Changes at the interface of a nanobody designed against a membrane-anchored ubiquitin-fold protein

The target was a membrane-anchored ubiquitin-fold protein from flowering plants (Mesangiospermae), possibly a single domain of it.

Target sequence: MGQREEIELKFRIYDGTDIGHHSYAPSMTVANLKKRLLAEWPQAKTVTPKSANEVKLIHSGRILENNKTLADSRITSANQPGGGAVIMHAVVQPLVPKQKKTDKNQKDMQKMNSCSCTLL

Starting nanobody (VHH), the binder: QVQLQESGGGLVQPGGSLRLSCSASGSISEILSMGWYRQALGKQRELVANIYNYGRTNYIDSVKGRFTISRDNAKNMVYLQMNSLKPEDTAVYFCNARIITSDRGRGLYDYWGQGTQVTVSS

A model of the two together, with the target as the first chain:
């Protein structure tokens, strides 16, 4: 495609490595982009999102909004030095139930919250 | 609970073909990817091929042009067509799937099958 309006992106994660290095249509929504990152997230990484809602994409100091496209978010390769891929940061923010602060025994709390593990 | 079941392994001569199948069943909300890994005796498990829910495929270099991964999303099945088999392809082949489950509030997990033996020998 080269000139077929696709945007070459890669996503820098917590350990400084890049994932998801592909070309993406400008009509790709941020929500769908996050789901692709979930699918492609390397198994060996110690920090892994459990849902797309745990992923924040950051470009040029802005957190991208799920319902916006890459075009709506003004992601373009036009101003890339050297014509390389646009770099975004993909930050994993775990979602915790209303008890974000650590209880005195968070392991017990999370264990209780997930004790439905034996049910269908 | 999600279960992966492989089938289609066996003994073939060099140059032969096999088709592996894997089904996923259980508390599945969405399958993000399915694929195949293999482990030869005395070696570490390695990726062979995978396919994402949006259709993109990956293969390791040693199988490109010989192996083809495909899927049937309606049946939660993935297949690996293995042509032009070589003795070096001898391994236990494991199905892998990355799945959002429906039974724990939509958790993301990697699941593995028990493996199917592929032996390429004259």
């Amino acid at each position: 495609m080269g000139q077929r309006e696709e945007i070459e992106l890669k996503f820098r994660i917590y350990d400084g490595t890049d994932i998801g290095h592909h070309s993406y249509a400008p009509s790709m929504t941020v929500a769908n982009l996050k789901k692709r990152l979930l699918a492609e997230w390397p198994q060996a990484k110690t920090v892994t999102p459990k849902s797309a809602n745990e992923v924040k994409l950051i470009h040029s100091g802005r957190i991208l909004e799920n319902n916006k496209t890459l075009a709506d978010s003004r992601i373009t390769s036009a101003n890339q030095p050297g014509g390389g891929a646009v770099i975004m940061h993909a930050v994993v923010q775990p979602l915790v139930p209303k008890q974000k602060k650590t209880d005195k025994n968070q392991k017990d709390m999370q264990k209780m919250n997930s004790c439905s593990c034996t049910l269908l | 609970q999600v279960q992966l079941q492989e089938s289609g392994g066996g003994l073939v001569q060099p140059g032969g073909s096999l088709r592996l199948s894997c089904s996923a069943s259980g508390s599945i909300s969405e399958i993000l990817s399915m694929g195949w890994y293999r482990q030869a005796l005395g070696k570490q498990r390695e990726l062979v091929a995978n396919i994402y829910n949006y259709g993109r495929t990956n293969y390791i270099d040693s199988v490109k042009g010989r192996f083809t991964i495909s899927r049937d999303n309606a049946k939660n099945m993935v297949y690996l067509q293995m042509n032009s088999l070589k003795p070096e392809d001898t391994a236990v082949y494991f199905c892998n799937a990355r799945i959002i489950t429906s039974d724990r509030g939509r958790g993301l997990y990697d699941y593995w099958g028990q493996g199917t033996q592929v032996t390429v020998s004259s």

The target site centred on a helix bearing Lys35, Arg36, Leu38, Ala39 and Glu40, flanked by His22 on a strand and Trp41, Gln43 and Lys50 in loops. Numbering was sequential along each chain and followed no antibody scheme. All structures, and all effects on binding, were computed rather than measured. Each variant was made from and compared with the current lead, initially the starting nanobody.

1. E30L+R98H+D110N altered two binder loops. In CDR1, Glu30 had formed a salt bridge with target Lys35. In CDR3, Arg98 had hydrogen-bonded to the target backbone at Leu38, Ala39 and Trp41, and Asp110 had rested against Gln43. The model indicated severely impaired binding, with no reliable placement of the binder. Loss of the salt bridge and the short reach of histidine were plausible causes, but could not be separated.

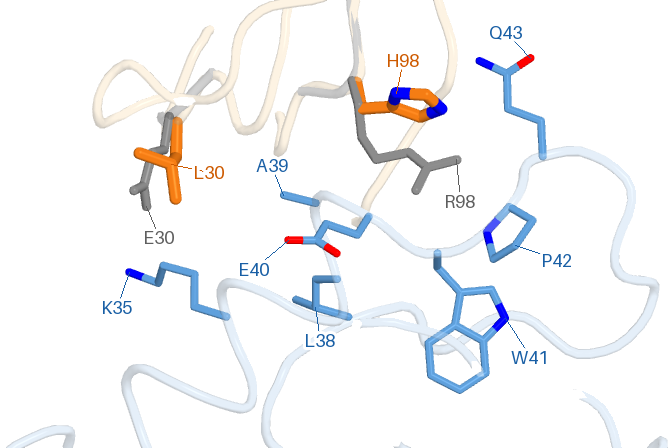
R98H and E30L overlaid on the earlier pose near target Lys35, Leu38, Ala39 and Trp41, with old side chains gray, new ones orange and target residues blue. The close-ups each come from a single predicted structure, whose polar contacts are dashed; the discussion ignores those that don't recur across predictions.

2. G107A added a methyl group to CDR3, where glycine had grazed target Lys50. Predicted affinity came out about even with the current lead. Alanine likewise only brushed Lys50, probably being too short to do more, while binder Trp112 gained a contact with target Gln43. The change was not kept.

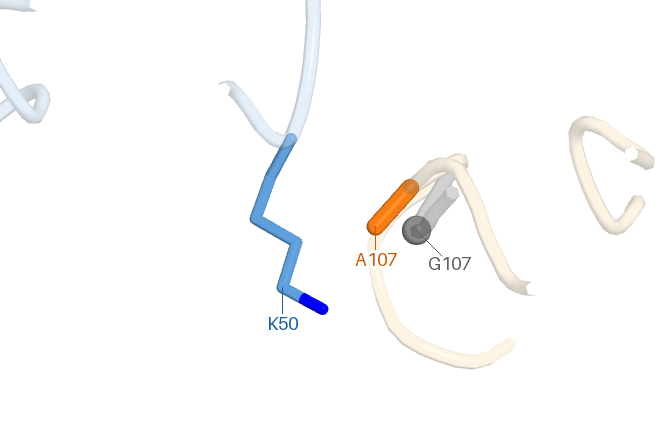
G107A beside target Lys50.

3. R56V replaced a CDR2 arginine that had lain against target His22 and hydrogen-bonded to it. With valine in place, the target was predicted to be engaged far worse, and no dependable pose emerged. A short, nonpolar side chain presumably could neither reach the histidine nor supply the hydrogen bond.

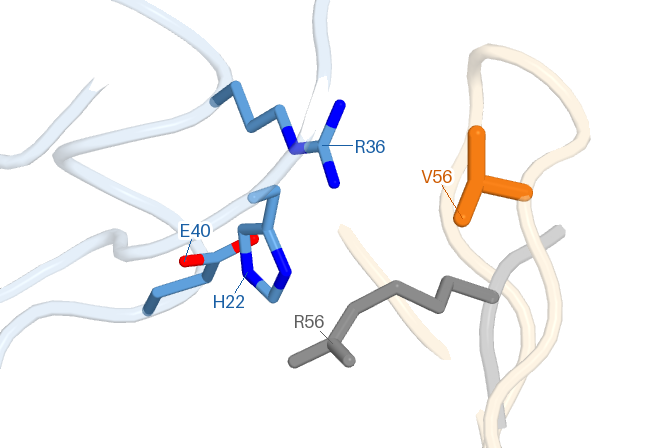
R56V with target His22, Arg36 and Glu40.

4. R104L removed a positive charge from a CDR3 position with no stable target contact. Modelled binding was essentially unaltered, and the current lead stood. Leucine made no lasting contact either, suggesting that this side chain lay outside the interface.

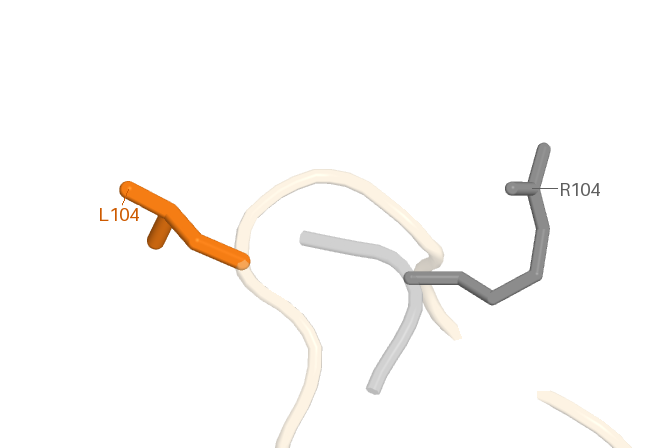
R104L, with the old binder overlaid on the new pose and no target residue near enough to draw.

5. Y54W enlarged a CDR2 aromatic residue that had leaned on target Arg36 and hydrogen-bonded to Glu40. The variant came out ahead in predicted affinity and became the current lead. Tryptophan gave up the hydrogen bond but lay across Arg36, Ala39 and Glu40. Its broader ring probably covered more of the helix, including the small alanine and the aliphatic stems of the charged residues.

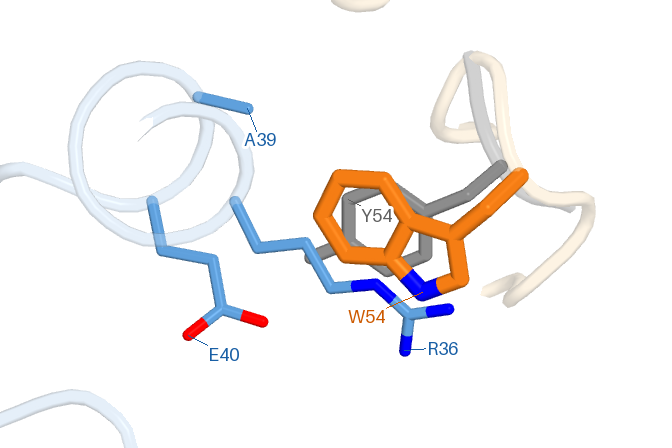
Y54W with target Arg36, Ala39 and Glu40.

6. W54Q+R56H+R98Q replaced the new tryptophan and two binder arginines. Arg98 had bonded to the target backbone. In the current lead, Arg56 had held target His22 and also formed a salt bridge with Glu40, despite the like charge of Arg36 nearby. Engagement was predicted to be much poorer, and the complex could not be modelled with confidence. Losing a large ring and two long cationic donors probably removed too much of the interface, though the share of each was unknown.

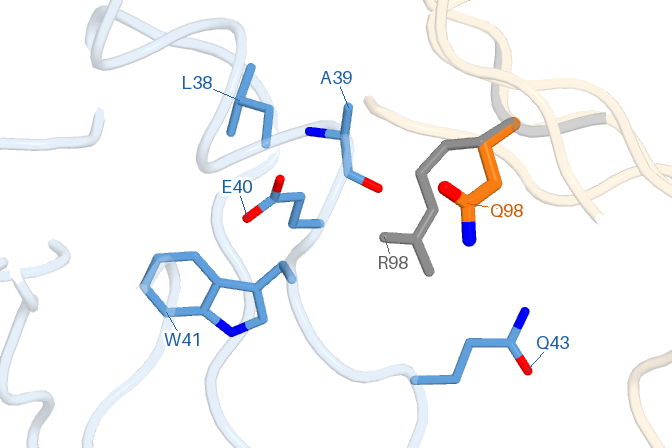
R98Q overlaid on the earlier pose near target Leu38, Ala39 and Trp41.

7. R56K kept the positive charge of the binder residue that had linked target His22 and Glu40. The calculation pointed to impaired binding, and arginine was retained. Lysine only skimmed His22, with neither the hydrogen bond nor the salt bridge. Charge alone therefore seemed insufficient; the flat guanidinium group of arginine, with its several donors, was probably needed to serve both partners.

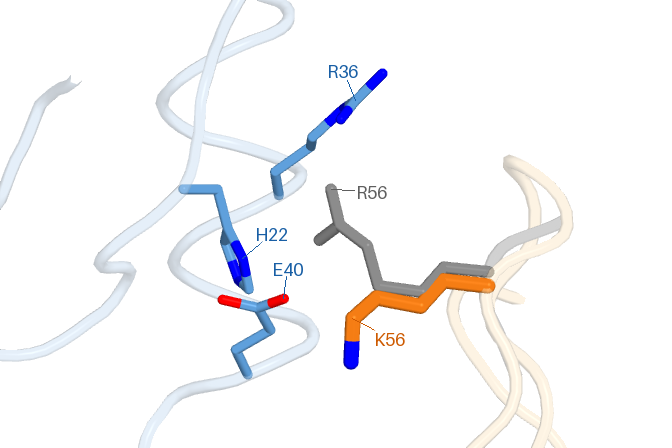
R56K with target His22, Arg36 and Glu40.

8. N96K lengthened a CDR3 residue that, in the current lead, had made only marginal contact with target Gln43. Computed affinity came out roughly level, and the change was not adopted. Lysine hydrogen-bonded to Gln43, but binder Asp110 lost its contact with the same residue, so gain and loss may have cancelled.

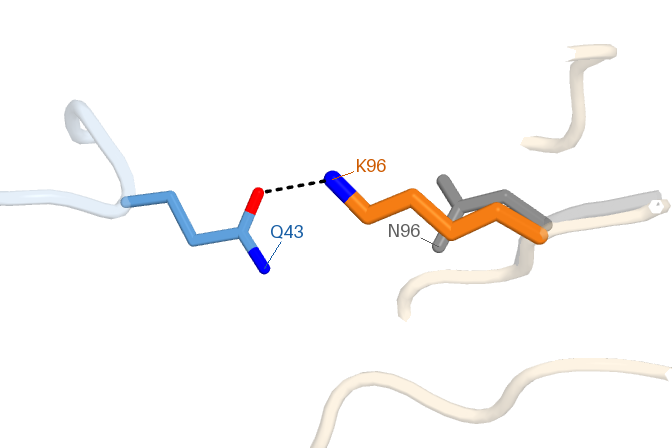
N96K beside target Gln43.

9. L32S+R56E+Y109H touched all three binder loops. Leu32 had nestled against target Lys35, Leu38 and Ala39, Arg56 had engaged His22 and Glu40, and Tyr109 had grazed Lys50. The target was predicted to be held far less well, and no trustworthy pose was found. Glutamate would have faced the like charge of target Glu40, and serine would have offered little nonpolar surface; either might have contributed.

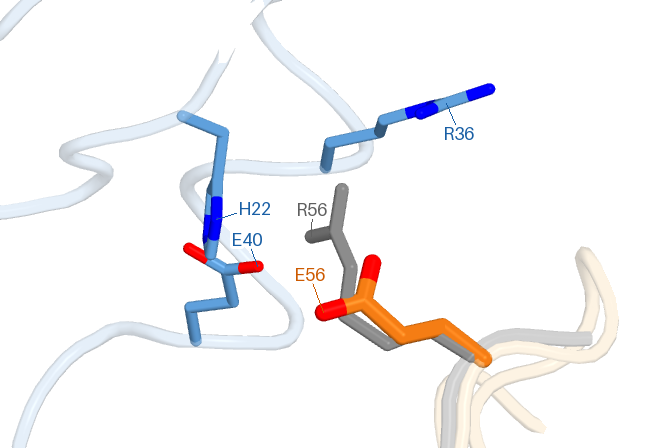
R56E overlaid on the earlier pose near target His22, Arg36 and Glu40.

10. E30L+W54Y+R56K removed the binder's partner for target Lys35, restored tyrosine where tryptophan had covered the helix, and replaced the arginine at His22 and Glu40. The model returned greatly impaired binding and no settled pose. Tyr54 and Lys56 had each been less favorable in single comparisons, so their costs probably accumulated, leaving the effect of E30L unresolved.

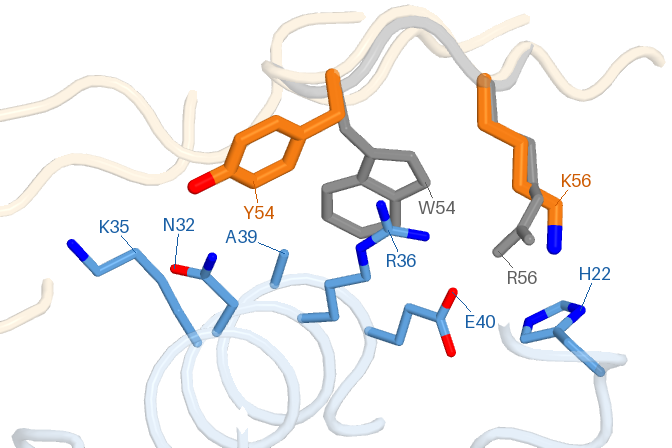
W54Y and R56K overlaid on the earlier pose near target His22, Arg36, Ala39 and Glu40.

11. R104K exchanged one cation for another at the CDR3 position that had lacked a steady partner. Predicted affinity came out much the same, and the current lead remained. Lysine also stayed clear of the target, which, together with the leucine result, suggested a tolerant position.

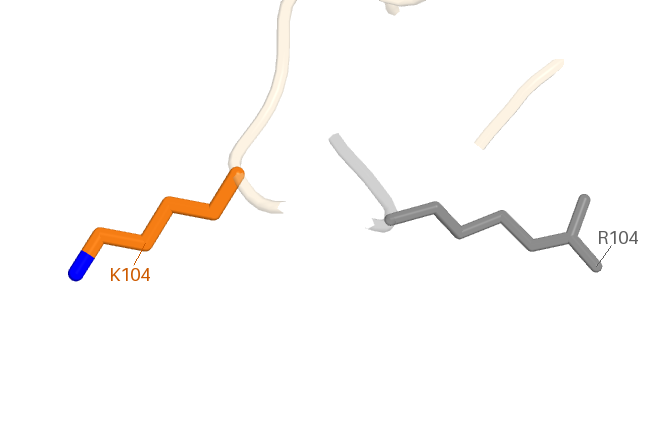
R104K, with the old binder overlaid on the new pose and no target residue within drawing range.

12. N53S+G107R+L108V combined one change in CDR2 with two in CDR3. Binder Asn53 had made no stable contact, and Gly107 had grazed target Lys50. Leu108 had touched Leu38 and Lys50, sharing a main-chain hydrogen bond with the latter. The target was predicted to be engaged better, and the variant became the current lead. Arg107 lay along Lys50 and formed a new salt bridge with target Glu54. Val108 lost Leu38 but kept both interactions with Lys50, while Ser53 had no steady partner. The salt bridge, beyond the reach of glycine or alanine, was a plausible source of the gain, but none of the three changes was tested alone.

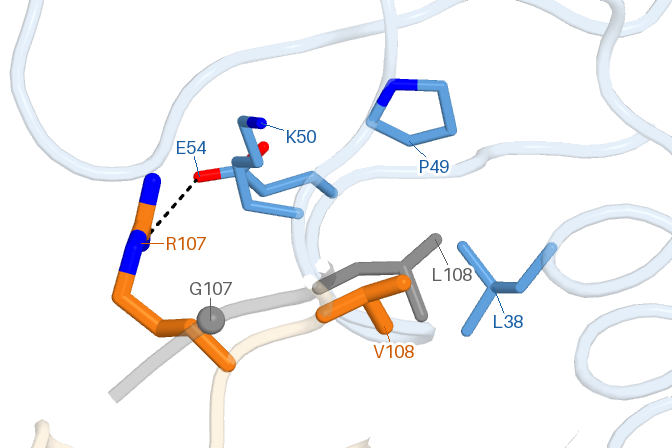
L108V and G107R with target Leu38, Lys50 and Glu54.

13. L32F+S33E+R98K altered three binder residues around target Ala39. Leu32 had also touched Lys35 and Leu38, Ser33 had made only slight contact, and Arg98 had bonded to the nearby backbone. Modelled binding was heavily impaired, without a credible pose. The larger CDR1 side chains may have crowded the helix, and lysine may have been unable to reproduce the hydrogen bonds of arginine.

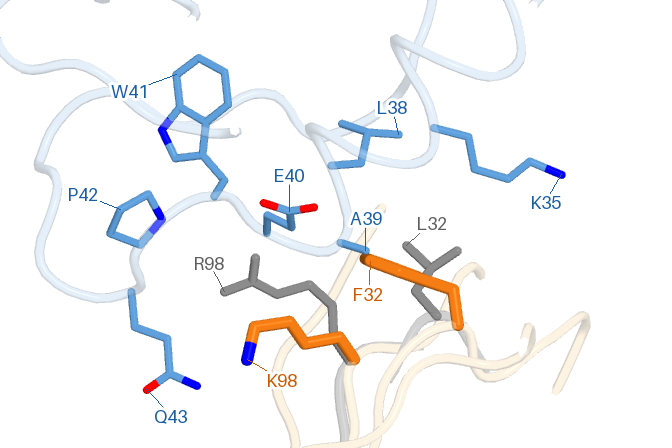
L32F and R98K overlaid on the earlier pose near target Lys35, Leu38, Ala39 and Trp41.

14. W54E put an acid in place of the binder ring that had spanned target Arg36, Ala39 and Glu40. Predicted affinity came out far behind the current lead. The pose shifted, the new glutamate touched only Arg36, and binder Asp110 lost target Gln43. Reduced coverage of the helix, perhaps with repulsion from Glu40, was the likely reason, and no salt bridge with Arg36 formed to compensate.

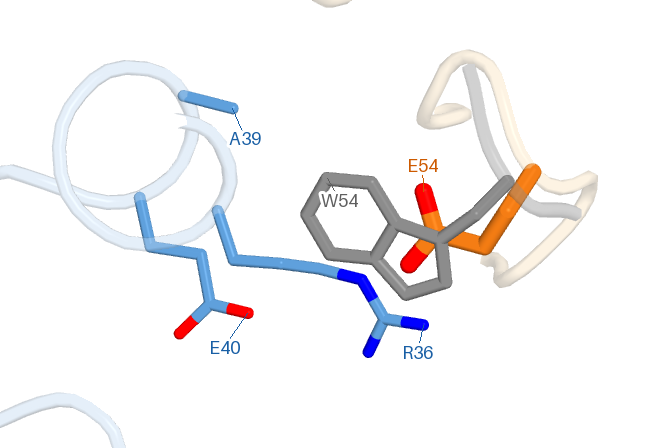
W54E with target Arg36, Ala39 and Glu40.

15. E30T+L32F+Y52S changed three binder residues along the target helix. Glu30 had paired with Lys35, Leu32 had met Lys35, Leu38 and Ala39, and Tyr52 in CDR2 had covered Ala39 and Glu40. Engagement was predicted to be far weaker, and the binder could not be placed reliably. The missing charge, the missing tyrosine ring and the bulk of phenylalanine were all possible contributors.

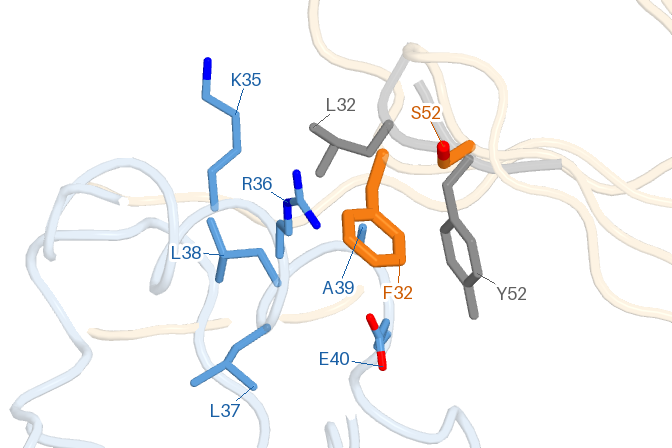
L32F and Y52S overlaid on the earlier pose near target Lys35, Leu38, Ala39 and Glu40.

16. E30R+L32A+R98I reversed the binder charge facing target Lys35, shortened the leucine against Leu38 and Ala39, and replaced the arginine bonded to the target backbone. The computation showed sharply impaired binding and no convincing pose. Arg30 would be expected to repel Lys35, alanine to leave a gap, and isoleucine to offer no side-chain hydrogen bonds, but these effects were not isolated.

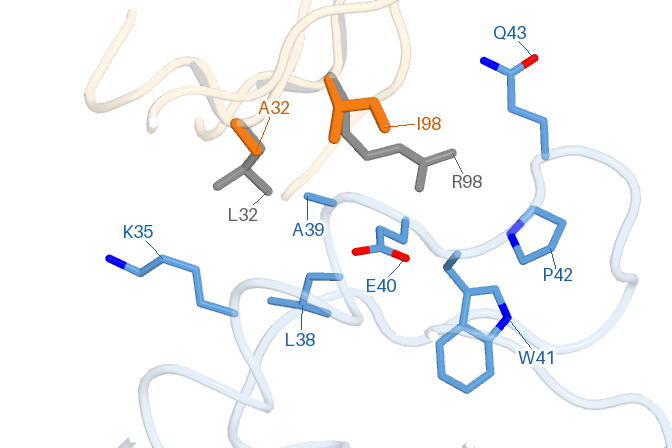
R98I and L32A overlaid on the earlier pose near target Lys35, Leu38, Ala39 and Trp41.

The best design overall was variant 12, carrying N53S+Y54W+G107R+L108V. Its interface was modelled with confidence, and its predicted binding was far better than that of the starting nanobody.

Final sequence: QVQLQESGGGLVQPGGSLRLSCSASGSISEILSMGWYRQALGKQRELVANIYSWGRTNYIDSVKGRFTISRDNAKNMVYLQMNSLKPEDTAVYFCNARIITSDRGRRVYDYWGQGTQVTVSS

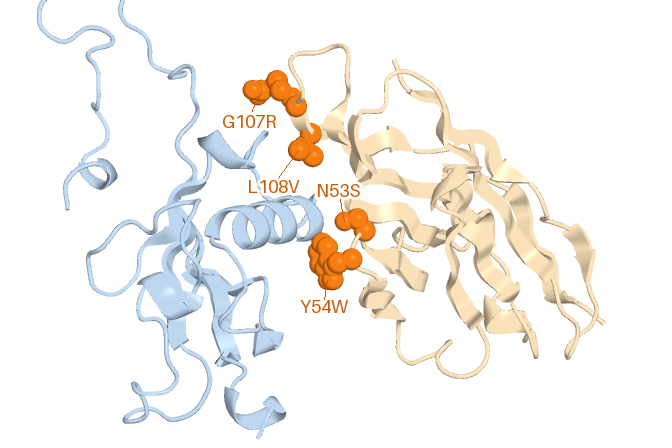
The final complex, with the target pale blue, the binder pale orange and side chains that differ from the start as orange spheres.

The predictions favored a binder that covered the target helix around Ala39 with nonpolar surface and surrounded this patch with polar contacts. Single changes gave the clearest evidence: binder position 54 favored a broad aromatic, tryptophan over tyrosine, and position 56 favored arginine to span target His22 and Glu40. The best design also retained binder Leu32 and Tyr52 on the helix, Glu30 opposite target Lys35, Arg98 on the backbone of Leu38, Ala39 and Trp41, and Asp110 against Gln43. These five were changed only in combinations, all predicted to bind far worse, so their individual importance remained inferred.

In CDR3, the predictions favored a set of changes that brought binder Arg107 to target Glu54 while preserving the main-chain bond from position 108 to Lys50. Binder position 104 tolerated both replacements tried, and Lys96 brought no net gain. The predictions argued against an acid at binder position 54, valine or even lysine at 56, and the replacement of several helix-facing residues at once.